User: I'm looking at a nanobody modelled against a DUF2185 domain-containing protein from Persicirhabdus sediminis. Residues are numbered straight along each chain, not by an antibody scheme.
Target sequence: MMINNPNYLFPQAENTACYTSKHIIEDGKPILHVVHDEDGEWQFMGDQECDVEDARIVTMGQIVQLDPSVNGLYEMPSGIGAFRESVGGEWKPYKLQ
Starting binder: QVQLQESGGGLVQAGGSLRLSCAASERDSRTVAVGWFRQAPGREREFLAQIRLVTGSTYYAESVKDRTTISRDNAKNTVYLEMNNLNADDTGIYFCAAKPLFSRGSTEGSTYWGQGTQVTVSS

Structure prediction before any mutation:
């Protein structure tokens, strides 16, 4: 396990807060849905139904350490989300409504 | 459908305080944050404060952080903004906004806004 994450590609600082769910960080479910919202915050989610009680706040560095494949979205602008069918699959971008 | 309604605005004396309420029409278990914004005539909308419902943590704009408090009463589905030591520059329309959690297949959901409440500060 690396203590540092030298393969962090996002322009945000590694300690930037972001949202995820207990399913991702506690239960080991895959990240399948990523949002860069209009306020510039990020969400890294799976395919589970979630309530606020399931939400977790972590750092973007922790997310990249957990799943480096999210680095592919490093240039995704605010107001855009992306989903994929599986880890390693193609990201399908969409505009937030 | 969840709707946000601001209240508590009106005429306030300079040096006084305001306490605004942002009431949700029903509990929305997918809301992860609620924020307050304001807009003075002829100016851009300005962020004031946000409360993250996941942790209860708060964040304030530097310009107002020394005199502003955001809080929530979960039983009433209401978020409050308190601001002290008001001056004429605090005049404007105050809005609350809710940020949704984006989960399971959702391509919808964006920050949604209340209608706003006018605050006017007089000398």
């Amino acid at each position: 396990m690396m203590i540092n994450n030298p393969n962090y590609l996002f322009p945000q600082a590694e300690n930037t807060a972001c949202y995820t769910s207990k399913h991702i960080i506690e239960d080991g479910k895959p990240i399948l849905h990523v949002v860069h919202d209009e306020d510039g915050e990020w969400q890294f989610m799976g395919d589970q139904e979630c309530d606020v009680e399931d939400a977790r706040i972590v750092t973007m560095g922790q997310i990249v350490q957990l799943d480096p494949s999210v680095n592919g979205l490093y240039e995704m602008p605010s107001g855009i989300g992306a989903f994929r069918e599986s880890v390693g699959g193609e990201w399908k971008p969409y505009k937030l409504q | 459908q969840v709707q946000l309604q601001e209240s508590g605005g009106g005429l306030v004396q300079a040096g006084g305080s305001l306490r605004l309420s942002c009431a949700a029409s029903e509990r929305d278990s997918r809301t992860v944050a609620v924020g307050w914004f304001r807009q003075a005539p002829g100016r851009e909308r300005e962020f004031l404060a946000q409360i993250r419902l996941v942790t209860g943590s708060t964040y304030y704009a530097e310009s107002v952080k020394d005199r502003t408090t955001i809080s929530r009463d979960n039983a009433k589905n209401t978020v409050y903004l308190e601001m002290n030591n008001l001056n004429a520059d605090d005049t404007g329309i105050y809005f609350c906004a809710a940020k949704p959690l984006f989960s399971r297949g959702s391509t919808e959901g964006s920050t949604y806004w209340g209608q706003g409440t006018q605050v006017t500060v007089s000398s």
How does this design sit on the target?

Expert: Mostly through CDR3. The binder's Lys99 forms salt bridges with target Asp37, Asp39 and Glu41. Leu101 packs against Met45, Cys50, Asp51 and Ala55, while Phe102 covers His33, Val35, Gln43 and Leu96. Arg104 pairs with Glu49. In CDR2, Arg52 makes a salt bridge with Glu41, and Val54 rests on Tyr19, Ala55 and Ile57. In CDR1, Val32 touches Tyr19, and Ser29 sits on Asp51 with a backbone pairing to Val52. Structures and outcomes alike are computed, not measured: each effect comes from comparing the interface scores that a structure prediction model gives, so real binding remains unknown.

User: Take V54F/R104Q first: a bigger side chain in CDR2, and a lost charge in CDR3.

Expert: This mutant is disfavored by the calculation, so the starting design remains the incumbent. Phe54 gives up Tyr19, Ala55 and Ile57 and leans on Val52 instead. Gln104 still touches Glu49, but without the salt bridge, and it leaves Asp47. Losing a positive charge beside acidic residues probably hurts, though the two mutations aren't separated.

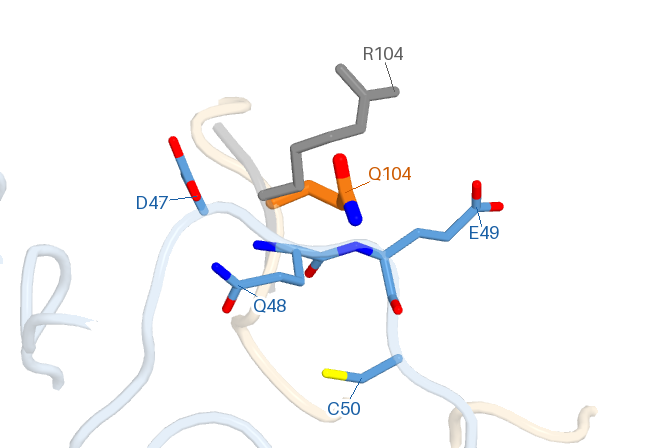
Close-up of R104Q near target Asp47, Gln48, Glu49 and Cys50, with the old side chain gray, the new one orange and the target's residues blue. Dashes in these pictures mark polar contacts in a single prediction; some don't hold up in repeat predictions, and the text doesn't count them.

User: What about L53G/S103H/T107S? Leu53 is in CDR2, the other two in CDR3, and all three touch the target only lightly.

Expert: It is neither superior nor inferior by the score, and the incumbent stays. Gly53 still grazes Val52, His103 still brushes His33, and Ser107 now rests on Tyr94. Nearby, Val54 trades Ala55 and Ile57 for Val52 and Glu53. Residues with so little contact to lose may simply tolerate change.

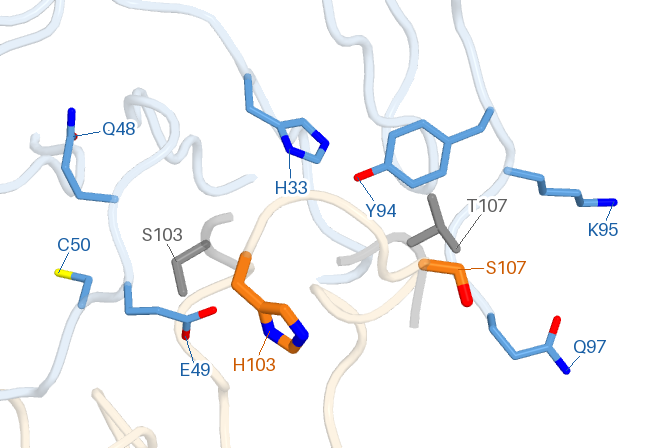
Close-up of S103H and T107S, with target His33, Glu49, Cys50, Tyr94 and Gln97 among the residues drawn.

User: Now R30I/K99R/L101I. Two of these look conservative: Lys99 stays positive, and Leu101 stays greasy.

Expert: Even so, the mutant is strongly disfavored by the calculation. The model finds no placement it trusts, so there are no new contacts to read. At stake in the incumbent are Lys99's salt bridges with Asp37, Asp39 and Glu41, and Leu101's packing on Met45, Cys50, Asp51 and Ala55; Arg30, in CDR1, merely grazes Cys50. Keeping charge and greasiness isn't enough here, which suggests that side-chain shape matters too. Which mutation does the damage is unresolved, and none is kept.

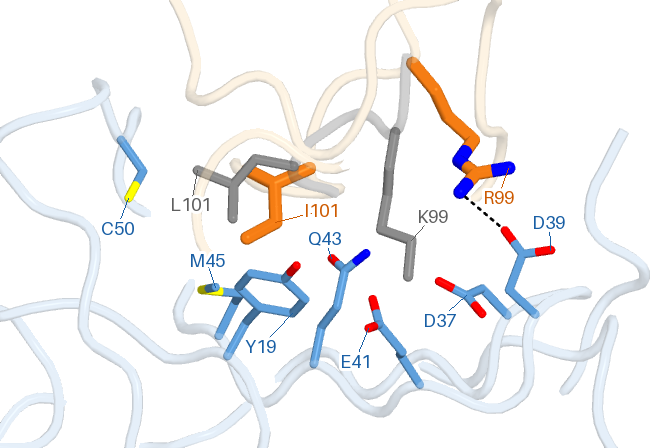
Close-up of K99R and L101I, with target Tyr19, Asp37, Asp39, Glu41, Met45 and Cys50 among the residues drawn.

User: And R52K/K99F/L101Q? That keeps a positive charge in CDR2, but puts an aromatic ring at 99 and a polar group at 101.

Expert: Far inferior by the score, again without a confident pose. Phe99 cannot form salt bridges with Asp37, Asp39 and Glu41, and Gln101 brings polarity to a spot where Leu101 packs on Met45 and Ala55. That mismatch of charge and polarity is a likely reason, but the blame can't be divided. The incumbent is unchanged.

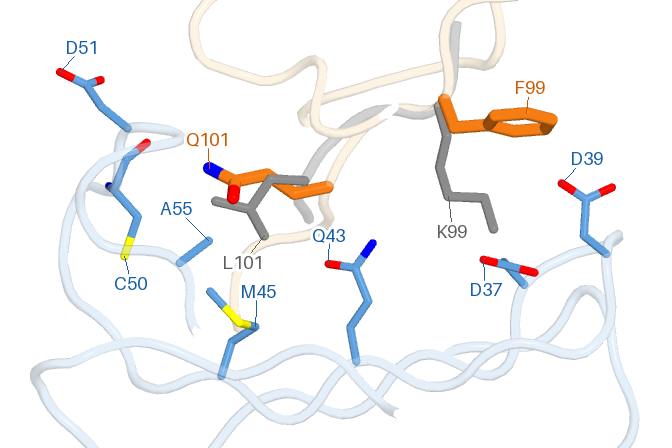
Close-up of K99F and L101Q, the mutant laid onto the earlier design's pose, with target Asp37, Asp39, Met45, Cys50 and Ala55 among the residues drawn.

User: Next, P100F/L101W/R104N, all in CDR3. Could larger aromatics fill the surface better?

Expert: The calculation strongly disfavors this one as well, and the predicted complex loses its definition. The incumbent's Pro100 offers a backbone H-bond to Gln43, Leu101 fills its place by Met45 and Cys50, and Arg104 holds Glu49. Asn104 is neutral and shorter, so that salt bridge cannot survive; the two added rings may also be too bulky. The three changes arrive together, and all are dropped.

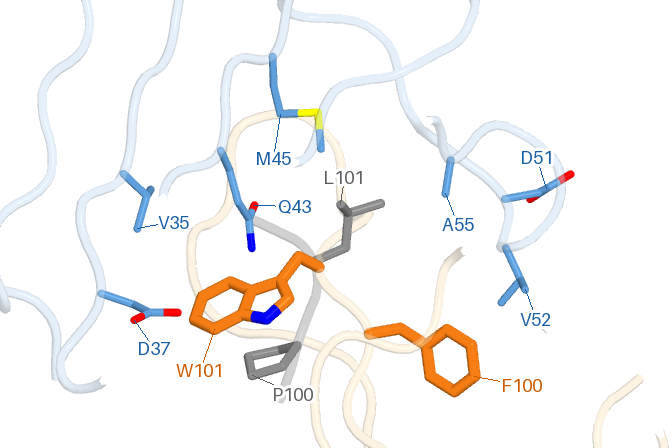
Close-up of P100F and L101W, with target Val35, Asp37, Gln43, Met45, Asp51 and Ala55 among the residues drawn.

User: Then V32I/R52Q/G109R: slightly more bulk in CDR1, a charge removed from CDR2, and one added in CDR3.

Expert: This mutant is superior by the score and becomes the incumbent, with all three mutations carried forward. Ile32 keeps Val32's contact with Tyr19. Gln52 gives up the salt bridge with Glu41, but gains an H-bond to Tyr19 and packs on it and on Ile57. Arg109 now lies against Gln97, which Gly109 hardly reaches. Apparently the Glu41 salt bridge from position 52 is dispensable, at least in this combination.

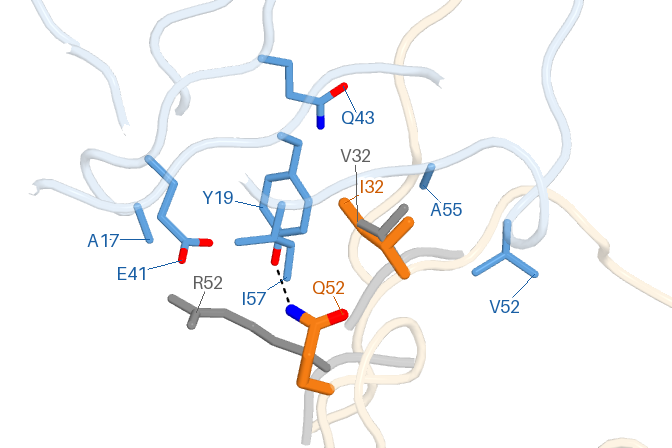
Close-up of V32I and R52Q, with target Tyr19, Glu41, Val52, Ala55 and Ile57 among the residues drawn.

User: On that incumbent, F102Q/S103N/S110H, all in CDR3. Position 102 turns polar.

Expert: Disfavored by the calculation, so the incumbent stands. Gln102 keeps its backbone H-bond to Gln43 and still touches Val35, but leaves His33 and Leu96. Asn103 gains a backbone H-bond to His33, and His110 adds packing on Asp37 and Leu96 plus an H-bond to the backbone of Glu38. Those gains don't compensate, perhaps because a polar side chain is a poor match for Val35 and Leu96.

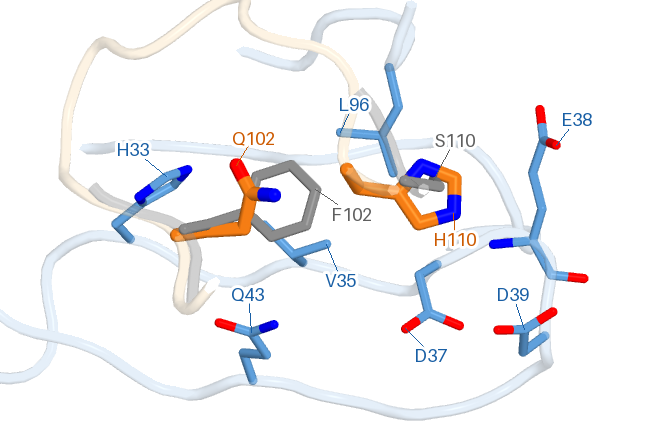
Close-up of F102Q and S110H, with target His33, Val35, Asp37, Glu38, Gln43 and Leu96 among the residues drawn.

User: How about P100R/T107G? One CDR3 residue gains a long charged side chain, and another loses its side chain altogether.

Expert: Favored by the calculation: this is the new incumbent, carrying both mutations. Arg100 preserves the backbone H-bond to Gln43. Gly107 swaps Thr107's packing on Gln97 for a backbone-to-backbone H-bond with the same residue. Arg109 also picks up Glu38 and Leu96, although Phe102 loses its packing on Gln43 and Leu96. With no side chain in the way, position 107 may approach the target's backbone more easily, but the credit is shared.

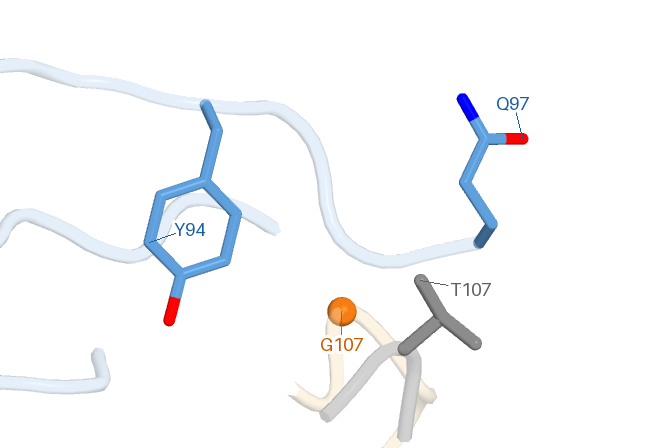
Close-up of T107G, with target Tyr94 and Gln97.

User: Now I32L/Q52R/T111S. This puts the arginine back at 52 and makes two subtle swaps.

Expert: Far inferior by the score. Arg52 does recover its salt bridge with Glu41, but loses Gln52's contacts with Tyr19 and Ile57. Leu32 keeps Tyr19 and drops Val52. In CDR3, Thr111's H-bonds to Glu38 and Asp39 vanish, as does Gly107's backbone pairing with Gln97. One regained salt bridge evidently can't cover so many losses. The incumbent keeps Ile32, Gln52 and Thr111.

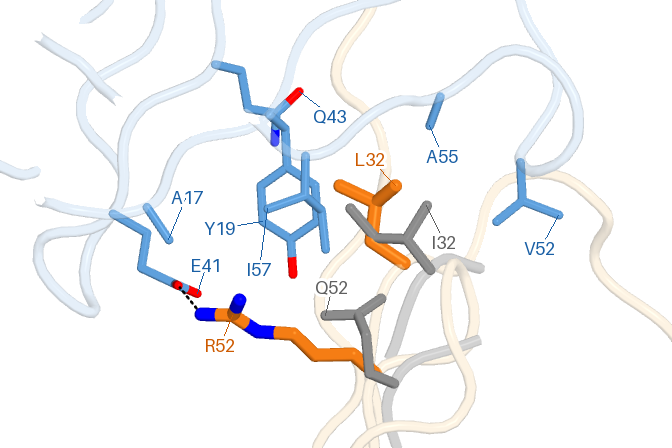
Close-up of I32L and Q52R, with target Tyr19, Glu41, Val52, Ala55 and Ile57 among the residues drawn.

User: What does S29M/F102V/S103N do? Position 102 stays greasy but shrinks.

Expert: Essentially nothing by the score, so the incumbent is retained. Met29, in CDR1, keeps both the packing on Asp51 and the backbone pairing with Val52. Val102 holds Val35 and the backbone H-bond to Gln43 while losing His33 and Met45. Asn103 makes only glancing contacts. Staying hydrophobic at 102 may be what spares this mutant, since the smaller side chain reaches less.

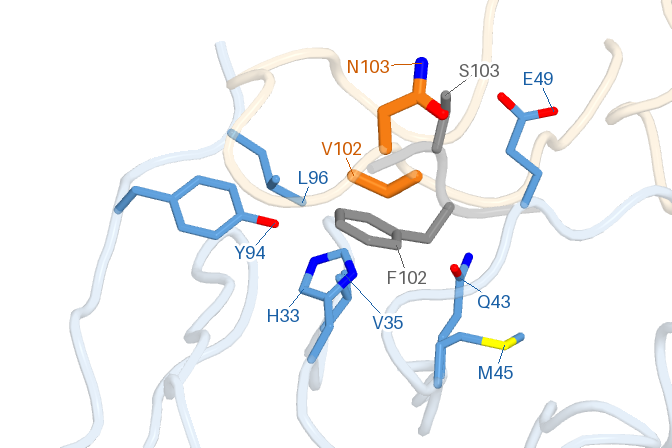
Close-up of F102V and S103N, with target His33, Val35, Gln43, Met45 and Tyr94 among the residues drawn.

User: And S29D/E108S? That adds a negative charge in CDR1 and removes one from CDR3.

Expert: It is strongly disfavored by the calculation. Asp29 retains Ser29's contacts, yet now sets a negative charge close to the target's Asp51, and repulsion there is the likeliest problem. Ser108 grazes Leu96 and Gln97 just as Glu108 does. Elsewhere, Gly107 loses its backbone pairing with Gln97, and Arg109 loses Glu38 and Leu96. Neither mutation is adopted.

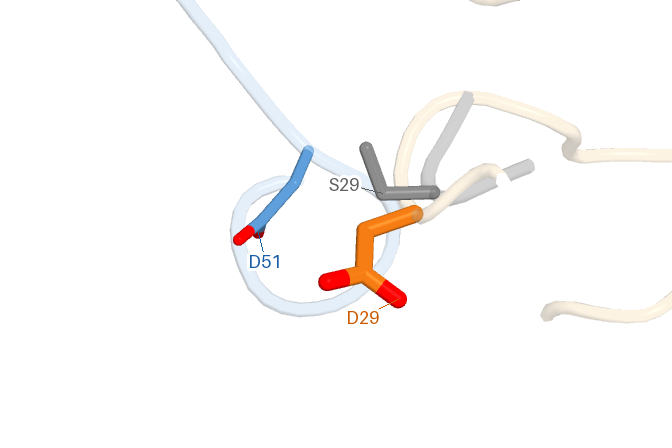
Close-up of S29D beside target Asp51.

User: Try T31V/L53Y/F102L: one change in each CDR.

Expert: Superior by the score, so all three mutations enter the incumbent. Val31 and Tyr53 only graze Val52, like the residues they replace. Leu102 gives up His33 and Met45, gains Leu96, and keeps Val35 and the backbone H-bond to Gln43. Arg104 shifts from Asp47 to His33 and Phe83 and forms a salt bridge with Glu85. That new charge pairing may explain the gain, but no single mutation can claim it.

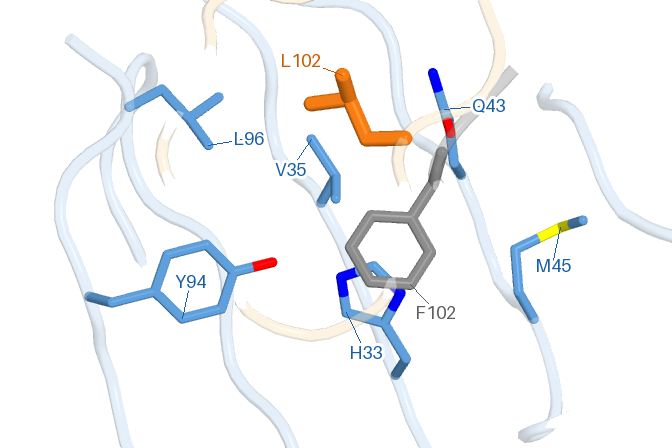
Close-up of F102L, with target His33, Val35, Gln43, Met45, Tyr94 and Leu96.

User: Next, G105S/S106G, which in effect moves a glycine one step along CDR3.

Expert: The score hardly moves, and the incumbent stays. Ser105 loses Gly105's backbone H-bond to Tyr94 and just brushes His33; Gly106 remains a marginal contact. Meanwhile, Leu101 exchanges Met45 for Asp51 and Ala55, and Lys99 exchanges its packing on Glu41 for Tyr19. Gains and losses seem to cancel.

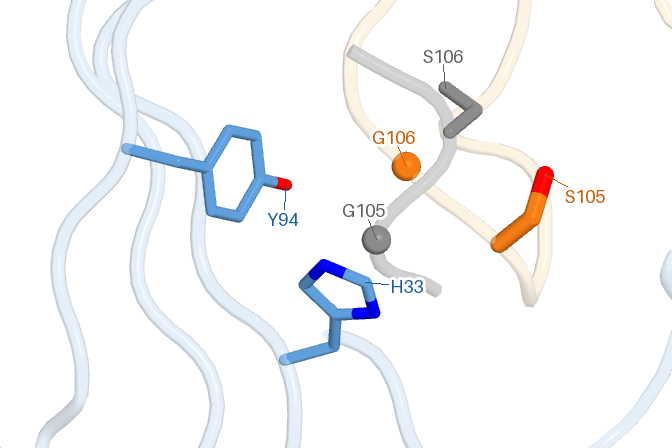
Close-up of G105S and S106G near target His33 and Tyr94, the old binder laid onto the new pose.

User: R30Y/R104Y replaces two arginines with tyrosines. Does aromatic contact make up for charge?

Expert: Not here: the mutant is inferior by the score. Tyr30 does well locally, with an H-bond to Glu49 and packing on Cys50 and Asp51. Tyr104 touches Leu32, His33, Asp47 and Phe83 and keeps an H-bond to the backbone of Arg84, but it cannot replace the salt bridge with Glu85, a plausible cause. Ser29 also lets go of Asp51. Both arginines stay in the incumbent.

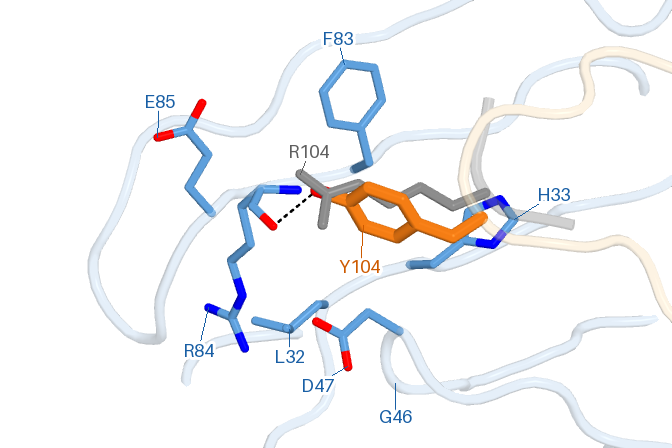
Close-up of R104Y, with target His33, Asp47, Phe83, Arg84 and Glu85 among the residues drawn.

User: What about L101F/S103W, two large aromatics in CDR3?

Expert: Strongly disfavored by the calculation, even though contacts are added. Phe101 keeps Met45 and Cys50 and reaches Tyr19 and Ala55; Trp103 packs on Glu49. Gly105 loses its backbone H-bond to Tyr94, which looks too small a change to explain the drop. Excess bulk is a possible cause, but the contacts don't show it. The incumbent is untouched.

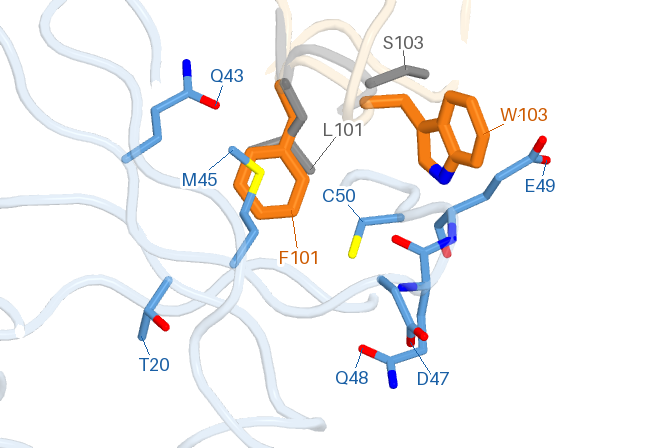
Close-up of L101F and S103W, with target Thr20, Met45, Asp47, Glu49 and Cys50 among the residues drawn.

User: And L101Y/G105R/R109E? The last one reverses a charge.

Expert: Far inferior by the score. Tyr101 gains an H-bond to the backbone of Thr20 and wider packing, including Asp51 and Ala55. Arg105, however, has no steady contact and loses the backbone H-bond to Tyr94, while Glu109 keeps Gln97 but leaves Glu38. A negative charge is a poor neighbor for Glu38, though the other two mutations may share the blame. The incumbent holds.

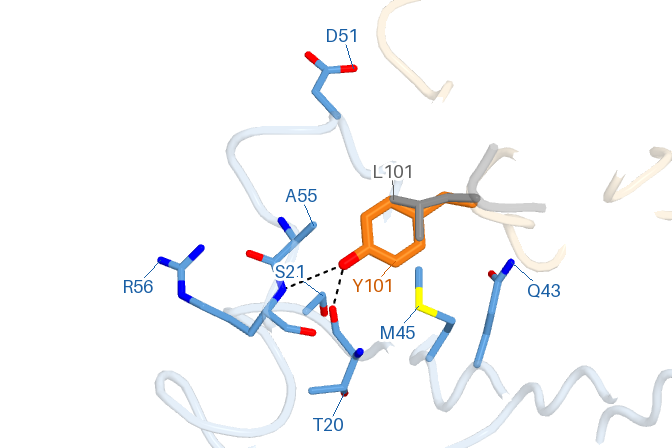
Close-up of L101Y, with target Thr20, Met45, Asp51, Ala55 and Arg56 among the residues drawn.

User: R30K/L102F, then: a charge-preserving swap in CDR1, and the ring restored at 102.

Expert: On a par with the incumbent by the score, so it isn't adopted. Lys30 gains a salt bridge with Glu49 and an H-bond to the backbone of Cys50. Phe102 swaps Leu96 for His33 and keeps Val35 and the backbone H-bond to Gln43. Arg104, though, leaves His33 and Phe83 for Asp47, which may offset the new salt bridge.

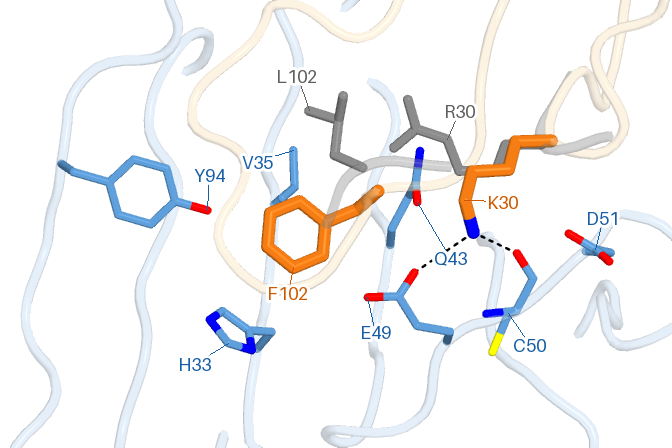
Close-up of R30K and L102F, with target His33, Val35, Gln43, Glu49 and Cys50 among the residues drawn.

User: So which design comes out best overall?

Expert: The incumbent set by T31V/L53Y/F102L, which also carries V32I, R52Q, G109R, P100R and T107G. By the score it is far superior to the starting design, and its predicted interface is confident.
Final binder: QVQLQESGGGLVQAGGSLRLSCAASERDSRVIAVGWFRQAPGREREFLAQIQYVTGSTYYAESVKDRTTISRDNAKNTVYLEMNNLNADDTGIYFCAAKRLLSRGSGERSTYWGQGTQVTVSS

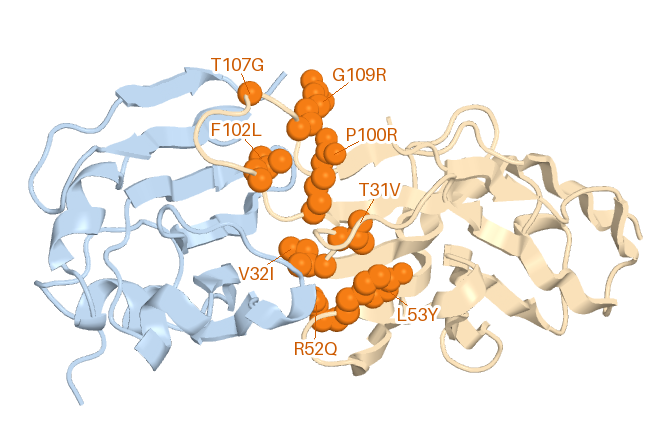
The whole final complex, target pale blue and binder pale orange, with the side chains that differ from the start as orange spheres.

User: What does this target want from a binder?

Expert: The predictions favor a CDR3 that pairs positive charge with compact greasy contacts, because the target's surface is rich in acids. Keep Lys99 facing Asp37, Asp39 and Glu41; both replacements tried, Arg and Phe, fall in failed mutants, though always alongside a change at 101. Keep Arg104 near Glu49 or Glu85: Gln, Asn and Tyr all appear in inferior mutants. Arg109 suits the area around Glu38, where Glu does not seem to.

Position 101 looks best as Leu against Met45 and Cys50. Ile, Gln, Trp, Phe and Tyr all coincide with large losses, never tested alone. Position 102 is more forgiving: Leu, Phe and Val are tolerated against Val35, while polar Gln appears in an inferior mutant.

In CDR1 and CDR2, Ile32 and Gln52 look well suited to Tyr19, and Val54 appears preferable to Phe. Avoid a negative charge at 29, beside Asp51. Gly107 and Thr111 are worth keeping for their H-bonds to the target's edge, from Asp37 to Asp39 and at Gln97. Most of these mutations were scored in groups, so treat each lesson as a lead to test singly.